# An antibody Fv against a clostridial S4 domain

The surface covered by this antibody Fv had two neighbouring parts: strands bearing exposed hydrophobic side chains, and a loop rich in lysine and arginine. It belonged to an RNA-binding S4 domain-containing protein from Clostridia.

Target sequence: MKEVKINTDYITLDQFLKYVGIAETGGKGKQMILDGLVKVNGNIELKRGKKLRSGDIVVVNGHEFIIL

Starting design: VH: EVQLVQSGAEVKKPGASVKVSCKASGYTFYTFPMHWVRQAPGQGLEWIGGINLVYLRPVYRRKFQGRVTMTADTSTSTVYMELSSLRSEDTAVYYCARRNGSMGLGVWGQGTLVTVSS VL: DVQVTQSPSSLSASVGDRVTITCRSSQSTKDPDVSDDLSWYLHKPGKAPQLLIYEADKRASGVPDRFSGSGSGTDFTLTISSLQPEDFATYYCMQDDNNRLTFGQGTKVEIK

A model of the two together, with the target as the first chain:
Amino acid sequence: MKEVKINTDYITLDQFLKYVGIAETGGKGKQMILDGLVKVNGNIELKRGKKLRSGDIVVVNGHEFIIL
Amino acid sequence: EVQLVQSGAEVKKPGASVKVSCKASGYTFYTFPMHWVRQAPGQGLEWIGGINLVYLRPVYRRKFQGRVTMTADTSTSTVYMELSSLRSEDTAVYYCARRNGSMGLGVWGQGTLVTVSS
Amino acid sequence: DVQVTQSPSSLSASVGDRVTITCRSSQSTKDPDVSDDLSWYLHKPGKAPQLLIYEADKRASGVPDRFSGSGSGTDFTLTISSLQPEDFATYYCMQDDNNRLTFGQGTKVEIK
Repeated sequence: MKEVKINTDYITLDQFLKYVGIAETGGKGKQMILDGLVKVNGNIELKRGKKLRSGDIVVVNGHEFIIL
Repeated sequence: EVQLVQSGAEVKKPGASVKVSCKASGYTFYTFPMHWVRQAPGQGLEWIGGINLVYLRPVYRRKFQGRVTMTADTSTSTVYMELSSLRSEDTAVYYCARRNGSMGLGVWGQGTLVTVSS
Repeated sequence: DVQVTQSPSSLSASVGDRVTITCRSSQSTKDPDVSDDLSWYLHKPGKAPQLLIYEADKRASGVPDRFSGSGSGTDFTLTISSLQPEDFATYYCMQDDNNRLTFGQGTKVEIK
């Protein structure tokens, strides 16, 4: 599980995918989310603006991230 | 298993301060923020504040701004809440609660009774 | 500041009844791409509160399926489909506004 620090109270899921290099652009991140490729806390997440906070776990492309 | 264990009951006089501790175990301490919630007799749950444990940055309910300080000791996996200038209406059970990300306050301490009386 | 109001303040019901508690938050998400950040808690005297529902409608681990949550925006509901003797408690909703948390005033459920 990879630890990811954020400098803010939250990061949106689409911005997170760009931030960690899973998606090249926010638009690519949005499409991956809408395609059901991303899980947050064990559930498929379809909302690109989902606010990720310290303690949230994101799973995508076989990678597991925890937000700090 | 994940546990939050709080310090014991306190009896204080008006104008004093109280410092309640909350020791965490069973997880990586800094990964989840810690919040403090109280319940005065006959009253509902009231959020006091929370602290991010990566940056040690607190956020306080405005009502308590200036009277509350939240700190942590990462070497002992312990969070502290100090409330100053105590009044009788501060008599309450004080809880620490771990914020499990967007899943809310998922783990709670057992509570600490603080009694403020003349 | 976010205001959170529960209704009713108290109720009496029999074992087996369907119980509904409502929560209204002054803060609303108008963007369909953003999740609701509303949770429900059960609190019994002498015990720590217990998380029941998060993100308006998701049950926490170990919570019986008679508990369900619904709603979005400003109006949310906790439903107990068939009240059990152990469900006698006070219930609280809680809104998160950027790490500032606000509890409703509580709803006391008493068994007749």

Every structure and effect described here came from a computational assessment of the interface, and none was measured. Each candidate was compared with its parent, the best design so far, and only improvements were carried forward. Binder residues are marked VH or VL, all others are the target's, and numbering is sequential along each chain.

## VL Tyr54Asn

We began in the framework, where asparagine replaced a tyrosine that grazed Asn43. Relative to the parent, the substitution seemed to leave predicted complex formation unaffected. Asparagine found no lasting contact, and the tyrosine had probably contributed little.

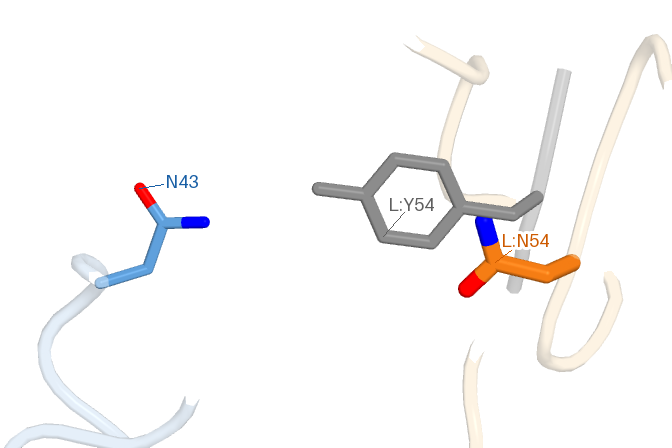
VL Tyr54Asn beside Asn43, with the old side chain gray, the new one orange and target residues blue. Dashes in these pictures mark polar contacts in a single prediction; the text counts only contacts that most of the models share.

## VH Tyr30Lys

VH Tyr30 hydrogen-bonded to Glu3 and rested against Glu3 and Leu68. With lysine there, predicted affinity stood level with the parent's. Lysine had no steady partner, so either the tyrosine was dispensable or gains elsewhere, including a salt bridge from VL Asp37 to Lys51, compensated.

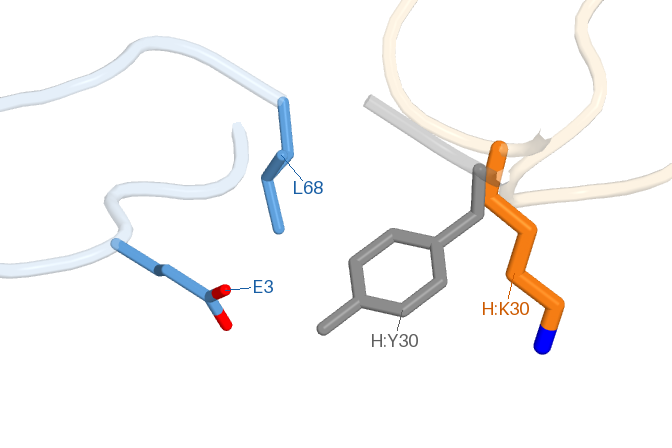
VH Tyr30Lys with Glu3 and Leu68.

## VL Asp96Arg

VL Asp96 formed a salt bridge with Arg53. Arginine took its place, and predicted affinity fell. The new side chain lay against Arg53, probably turning attraction into repulsion, while VL Asp33 lost some of its hold on Arg48 and Gly49.

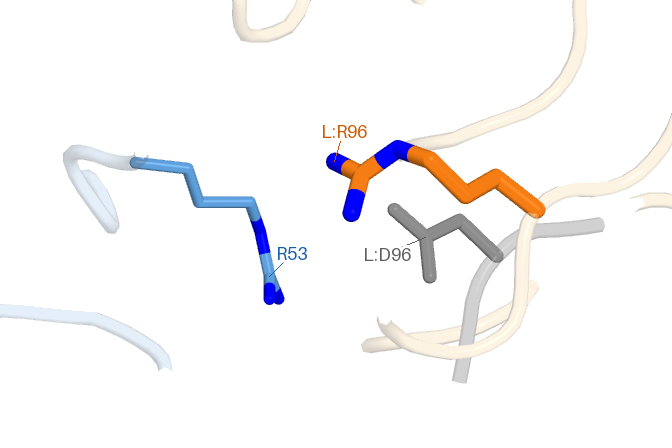
VL Asp96Arg with Arg53.

## VH Phe32Val

VH Phe32 lay against Gly55. With valine instead, modelled binding moved downward from the parent's. Valine scarcely reached Gly55. Glycine leaves its backbone exposed, and a broad ring probably covered that surface better than a short, branched side chain.

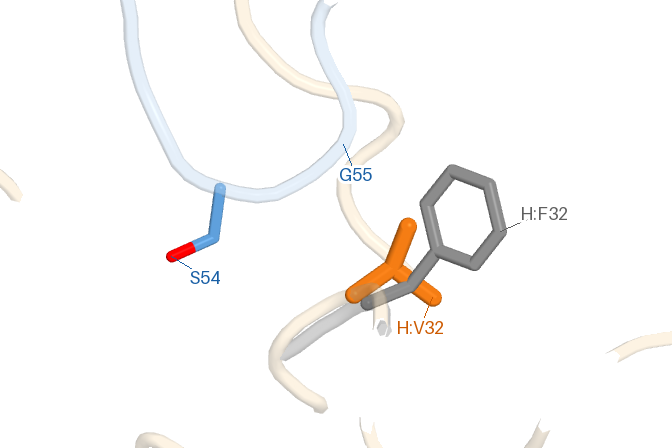
VH Phe32Val with Ser54 and Gly55.

## VH Tyr55Ile

VH Tyr55 hydrogen-bonded to Asn7 and the backbone of Ile6. With isoleucine there, the complex was predicted to form less readily. Isoleucine made no lasting contact, and its side chain's inability to hydrogen-bond was the likely cost.

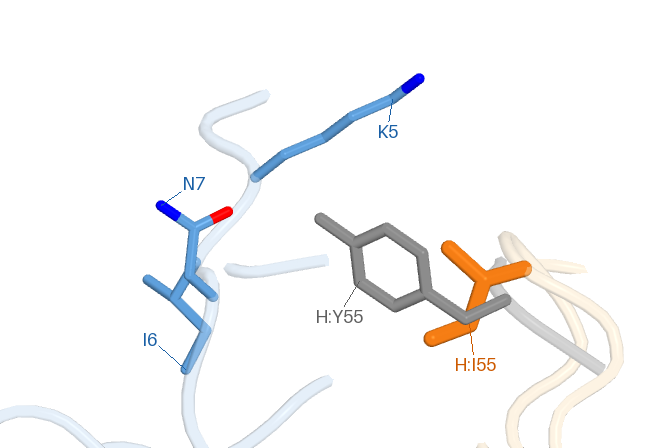
VH Tyr55Ile with Lys5, Ile6 and Asn7.

## VH Tyr55Pro + VL Pro32Leu

The same tyrosine next became proline, while VL Pro32, which brushed Lys47, became leucine. Relative to the parent, the pair seemed to disfavor complex formation in the model. The new proline leaned on Lys5 without the tyrosine's hydrogen bonds, leucine found no steady partner, and VL Asp33 lost contacts with Arg48 and Gly49. Either substitution could have been responsible.

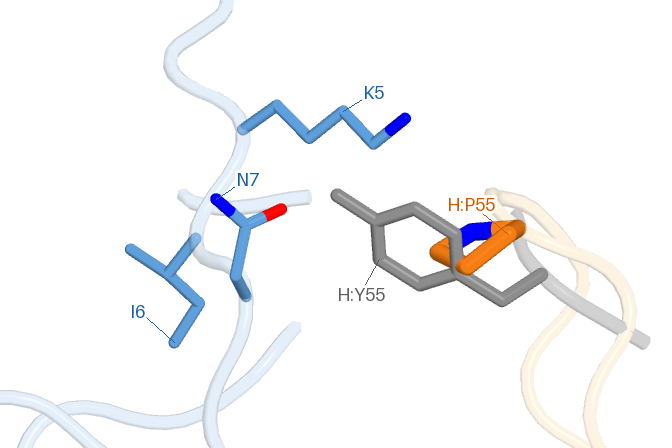
VH Tyr55Pro with Lys5, Ile6 and Asn7.

## VH Arg57Asn

VH Arg57 only skimmed Asn7. After the change to asparagine, computed affinity stood level with the parent's. Even that faint contact disappeared, suggesting it had mattered little.

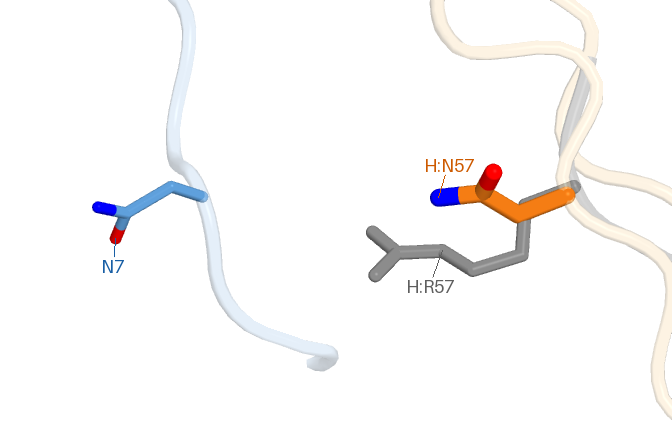
VH Arg57Asn with Asn7.

## VL Glu55Asp

VL Glu55 formed a salt bridge with Lys50 while sitting near the like-charged Glu45. It was shortened to aspartate, and predicted affinity held steady. Aspartate kept both relationships, so the site apparently tolerated either length of acid.

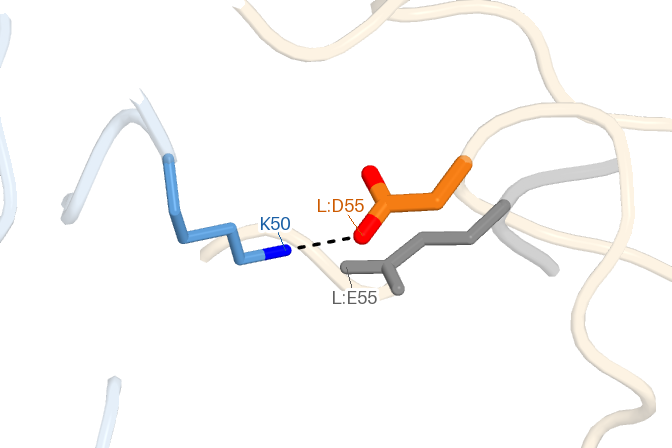
VL Glu55Asp with Lys50.

## VH Thr31Ile

VH Thr31 sat against Ile66 and Leu68 and shared a backbone hydrogen bond with Gly55. With isoleucine, modelled binding moved upward, and this candidate became the parent.

Isoleucine lost the bond to Gly55 but still covered Ile66 and Leu68, whose hydrophobic surface probably suited it better than threonine's hydroxyl. Hydrogen bonds also appeared elsewhere, from VH Gly101 to Ser54 and from VL Ser35 to Gly49 and Lys51, and may have contributed.

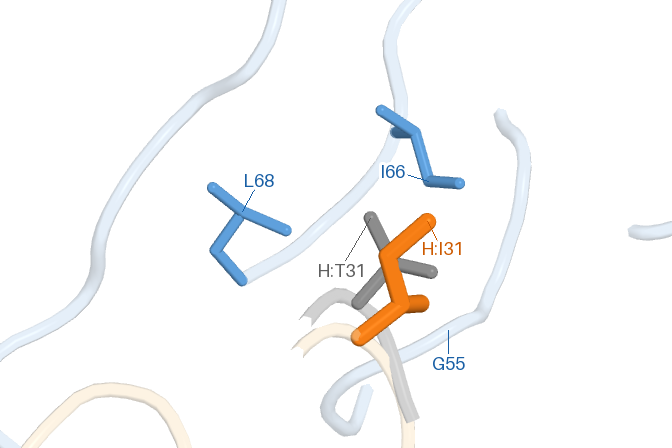
VH Thr31Ile with Gly55, Ile66 and Leu68.

## VH Gly101Phe

VH Gly101 now bonded to Ser54, backbone to backbone. With phenylalanine there, the complex was expected to form far less readily. The binder could not be placed reliably, so no contacts were available to explain this. Plausibly, so close an approach left no room for a ring, or the loop needed glycine's flexibility.

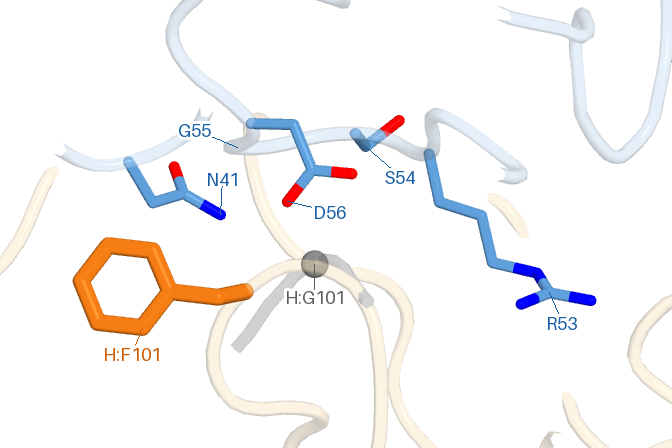
VH Gly101Phe with Asn41 and Arg53 through Asp56.

## VH Ser102Asp

Next door, VH Ser102 hydrogen-bonded to Lys50 and Asp56, engaging Asp56 through its backbone too. Relative to the parent, aspartate seemed to strongly disfavor predicted complex formation. It kept the backbone bond, touched Arg53 and even formed a salt bridge with Lys50. But serine's hydroxyl can donate a hydrogen bond and a carboxylate cannot, so putting an acid beside Asp56 probably outweighed those gains.

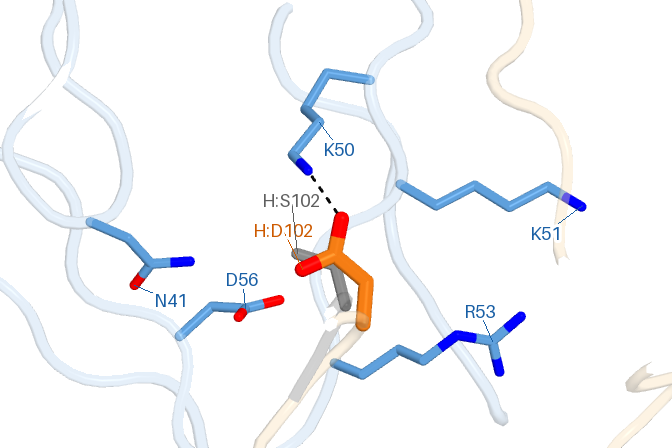
VH Ser102Asp with Asn41, Lys50, Lys51, Arg53 and Asp56.

## VH Tyr55Arg

In this parent, VH Tyr55 hydrogen-bonded to the Ile6 backbone. With arginine, predicted affinity stood level with the parent's. Arginine kept that bond and also bonded to Asn7. Set beside isoleucine and proline, this suggested that reach and hydrogen bonding mattered more here than an aromatic ring.

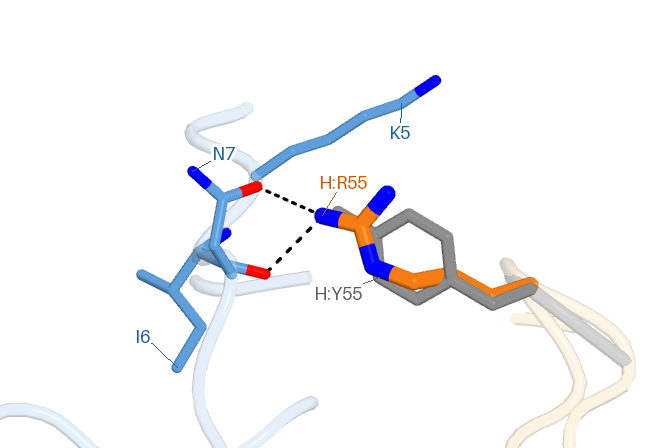
VH Tyr55Arg with Lys5, Ile6 and Asn7.

## VL Pro32Arg

VL Pro32, in glancing contact with Lys47, was changed to arginine, and computed affinity fell. Arginine brought positive charge near Lys51, and VL Asp33 and VL Ser35 lost their backbone bonds to Gly49. Repulsion may have contributed, but the VL Asp33 bond had also vanished in the candidate with leucine here, hinting that proline shaped the loop.

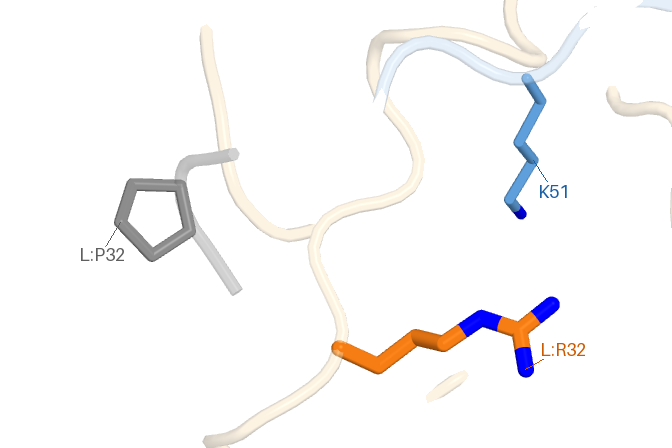
VL Pro32Arg with Lys51, the parent laid onto the new pose.

## VH Asn52Lys + VL Ser35Thr

VH Asn52 hardly met Ser54, while VL Ser35 hydrogen-bonded to the backbones of Gly49 and Lys51. With lysine and threonine in their respective places, modelled binding moved upward, and both were carried forward.

Lysine hydrogen-bonded to Ser54 and the Ile6 backbone. Threonine kept serine's bonds and also nestled against Lys47 and Lys50, while the VL Pro32 backbone gained a bond to Lys47. Lysine's reach and threonine's extra methyl group were both plausible contributors, but neither was tested alone.

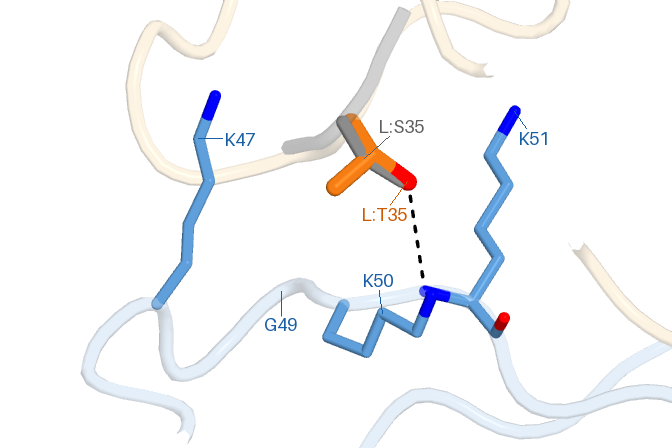
VL Ser35Thr with Lys47, Gly49, Lys50 and Lys51.

## VH Pro33Asn

VH Pro33 rested on Ser54. With asparagine there, the complex was predicted to form more readily, making this candidate the parent. Asparagine only grazed Ser54, and VH Tyr55 traded its bond to Ile6 for packing against Asn7. These contacts did not explain the gain.

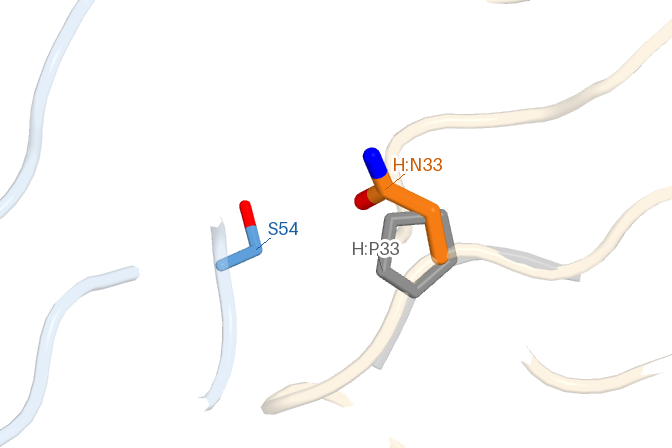
VH Pro33Asn with Ser54.

## VH Arg57Ser

VH Arg57, still at the fringe of Asn7, became serine. Expected affinity stood level with the parent's. Like asparagine earlier, serine made no lasting contact, again suggesting a peripheral position.

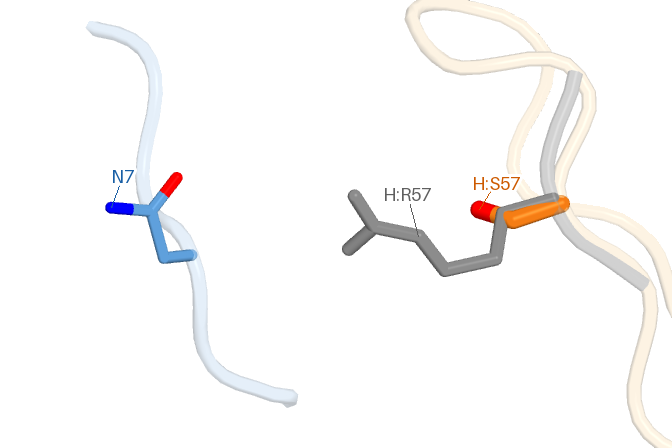
VH Arg57Ser with Asn7.

## VH Ser102Gly + VL Asp33Asn

VH Ser102 hydrogen-bonded to Lys50 and Asp56, while VL Asp33 lay against Arg48 in a salt bridge and bonded to the Gly49 backbone. They became glycine and asparagine respectively, and predicted affinity fell.

Their backbone bonds and the packing against Arg48 survived, but the hydroxyl's bonds and the salt bridge were gone, as was the bond from VL Thr35 to Gly49. Either substitution, or both, could have caused the decline.

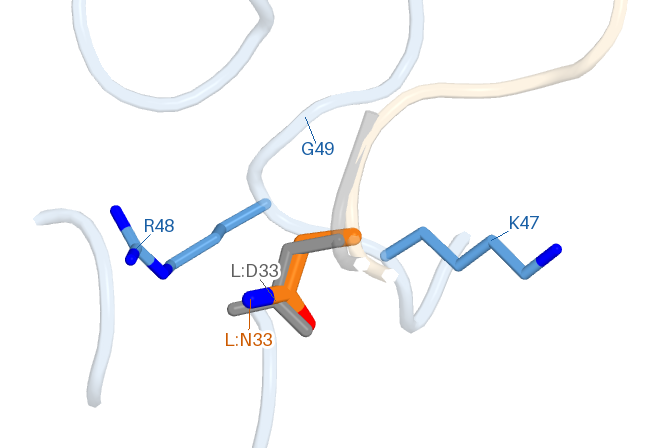
VL Asp33Asn with Lys47, Arg48 and Gly49.

## VH Thr31Ile + VH Pro33Asn + VH Asn52Lys + VL Ser35Thr

The best design overall carried these substitutions, and its predicted binding stood far above that of the start, with a confidently modelled interface.

Final design: VH: EVQLVQSGAEVKKPGASVKVSCKASGYTFYIFNMHWVRQAPGQGLEWIGGIKLVYLRPVYRRKFQGRVTMTADTSTSTVYMELSSLRSEDTAVYYCARRNGSMGLGVWGQGTLVTVSS VL: DVQVTQSPSSLSASVGDRVTITCRSSQSTKDPDVTDDLSWYLHKPGKAPQLLIYEADKRASGVPDRFSGSGSGTDFTLTISSLQPEDFATYYCMQDDNNRLTFGQGTKVEIK

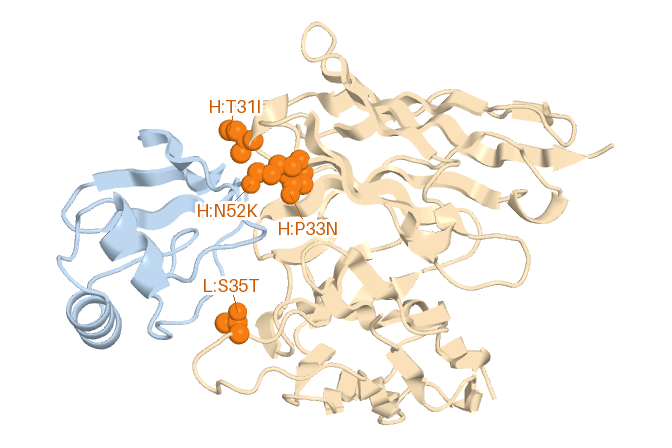
The whole final complex, with the target pale blue, the binder pale orange and side chains that differ from the start as orange spheres.

So what did this target want? Along the strands, the predictions favored hydrophobic isoleucine at VH 31 over Ile66 and Leu68, and a broad ring at VH 32 over Gly55. Near Ile6 and Asn7, they favored a long hydrogen-bond donor at VH 55, either tyrosine or arginine. Asparagine was preferred to proline at VH 33, for unclear reasons.

Against the basic loop, the favored design placed acids at VL 33, 37, 55 and 96, facing Arg48, Lys50, Lys51 and Arg53. It kept glycine at VH 101 against Ser54, and a small hydroxyl side chain at VH 102 between Lys50 and Asp56. Lysine at VH 52 and threonine at VL 35 were favored as a pair, while VH 30, VH 57 and VL 54 tolerated the substitutions tried.

The predictions argued against arginine at VL 32 or VL 96, a short side chain at VH 32 and a nonpolar one at VH 55. They argued most strongly against bulk at VH 101 and an acid at VH 102, despite the positive charge nearby.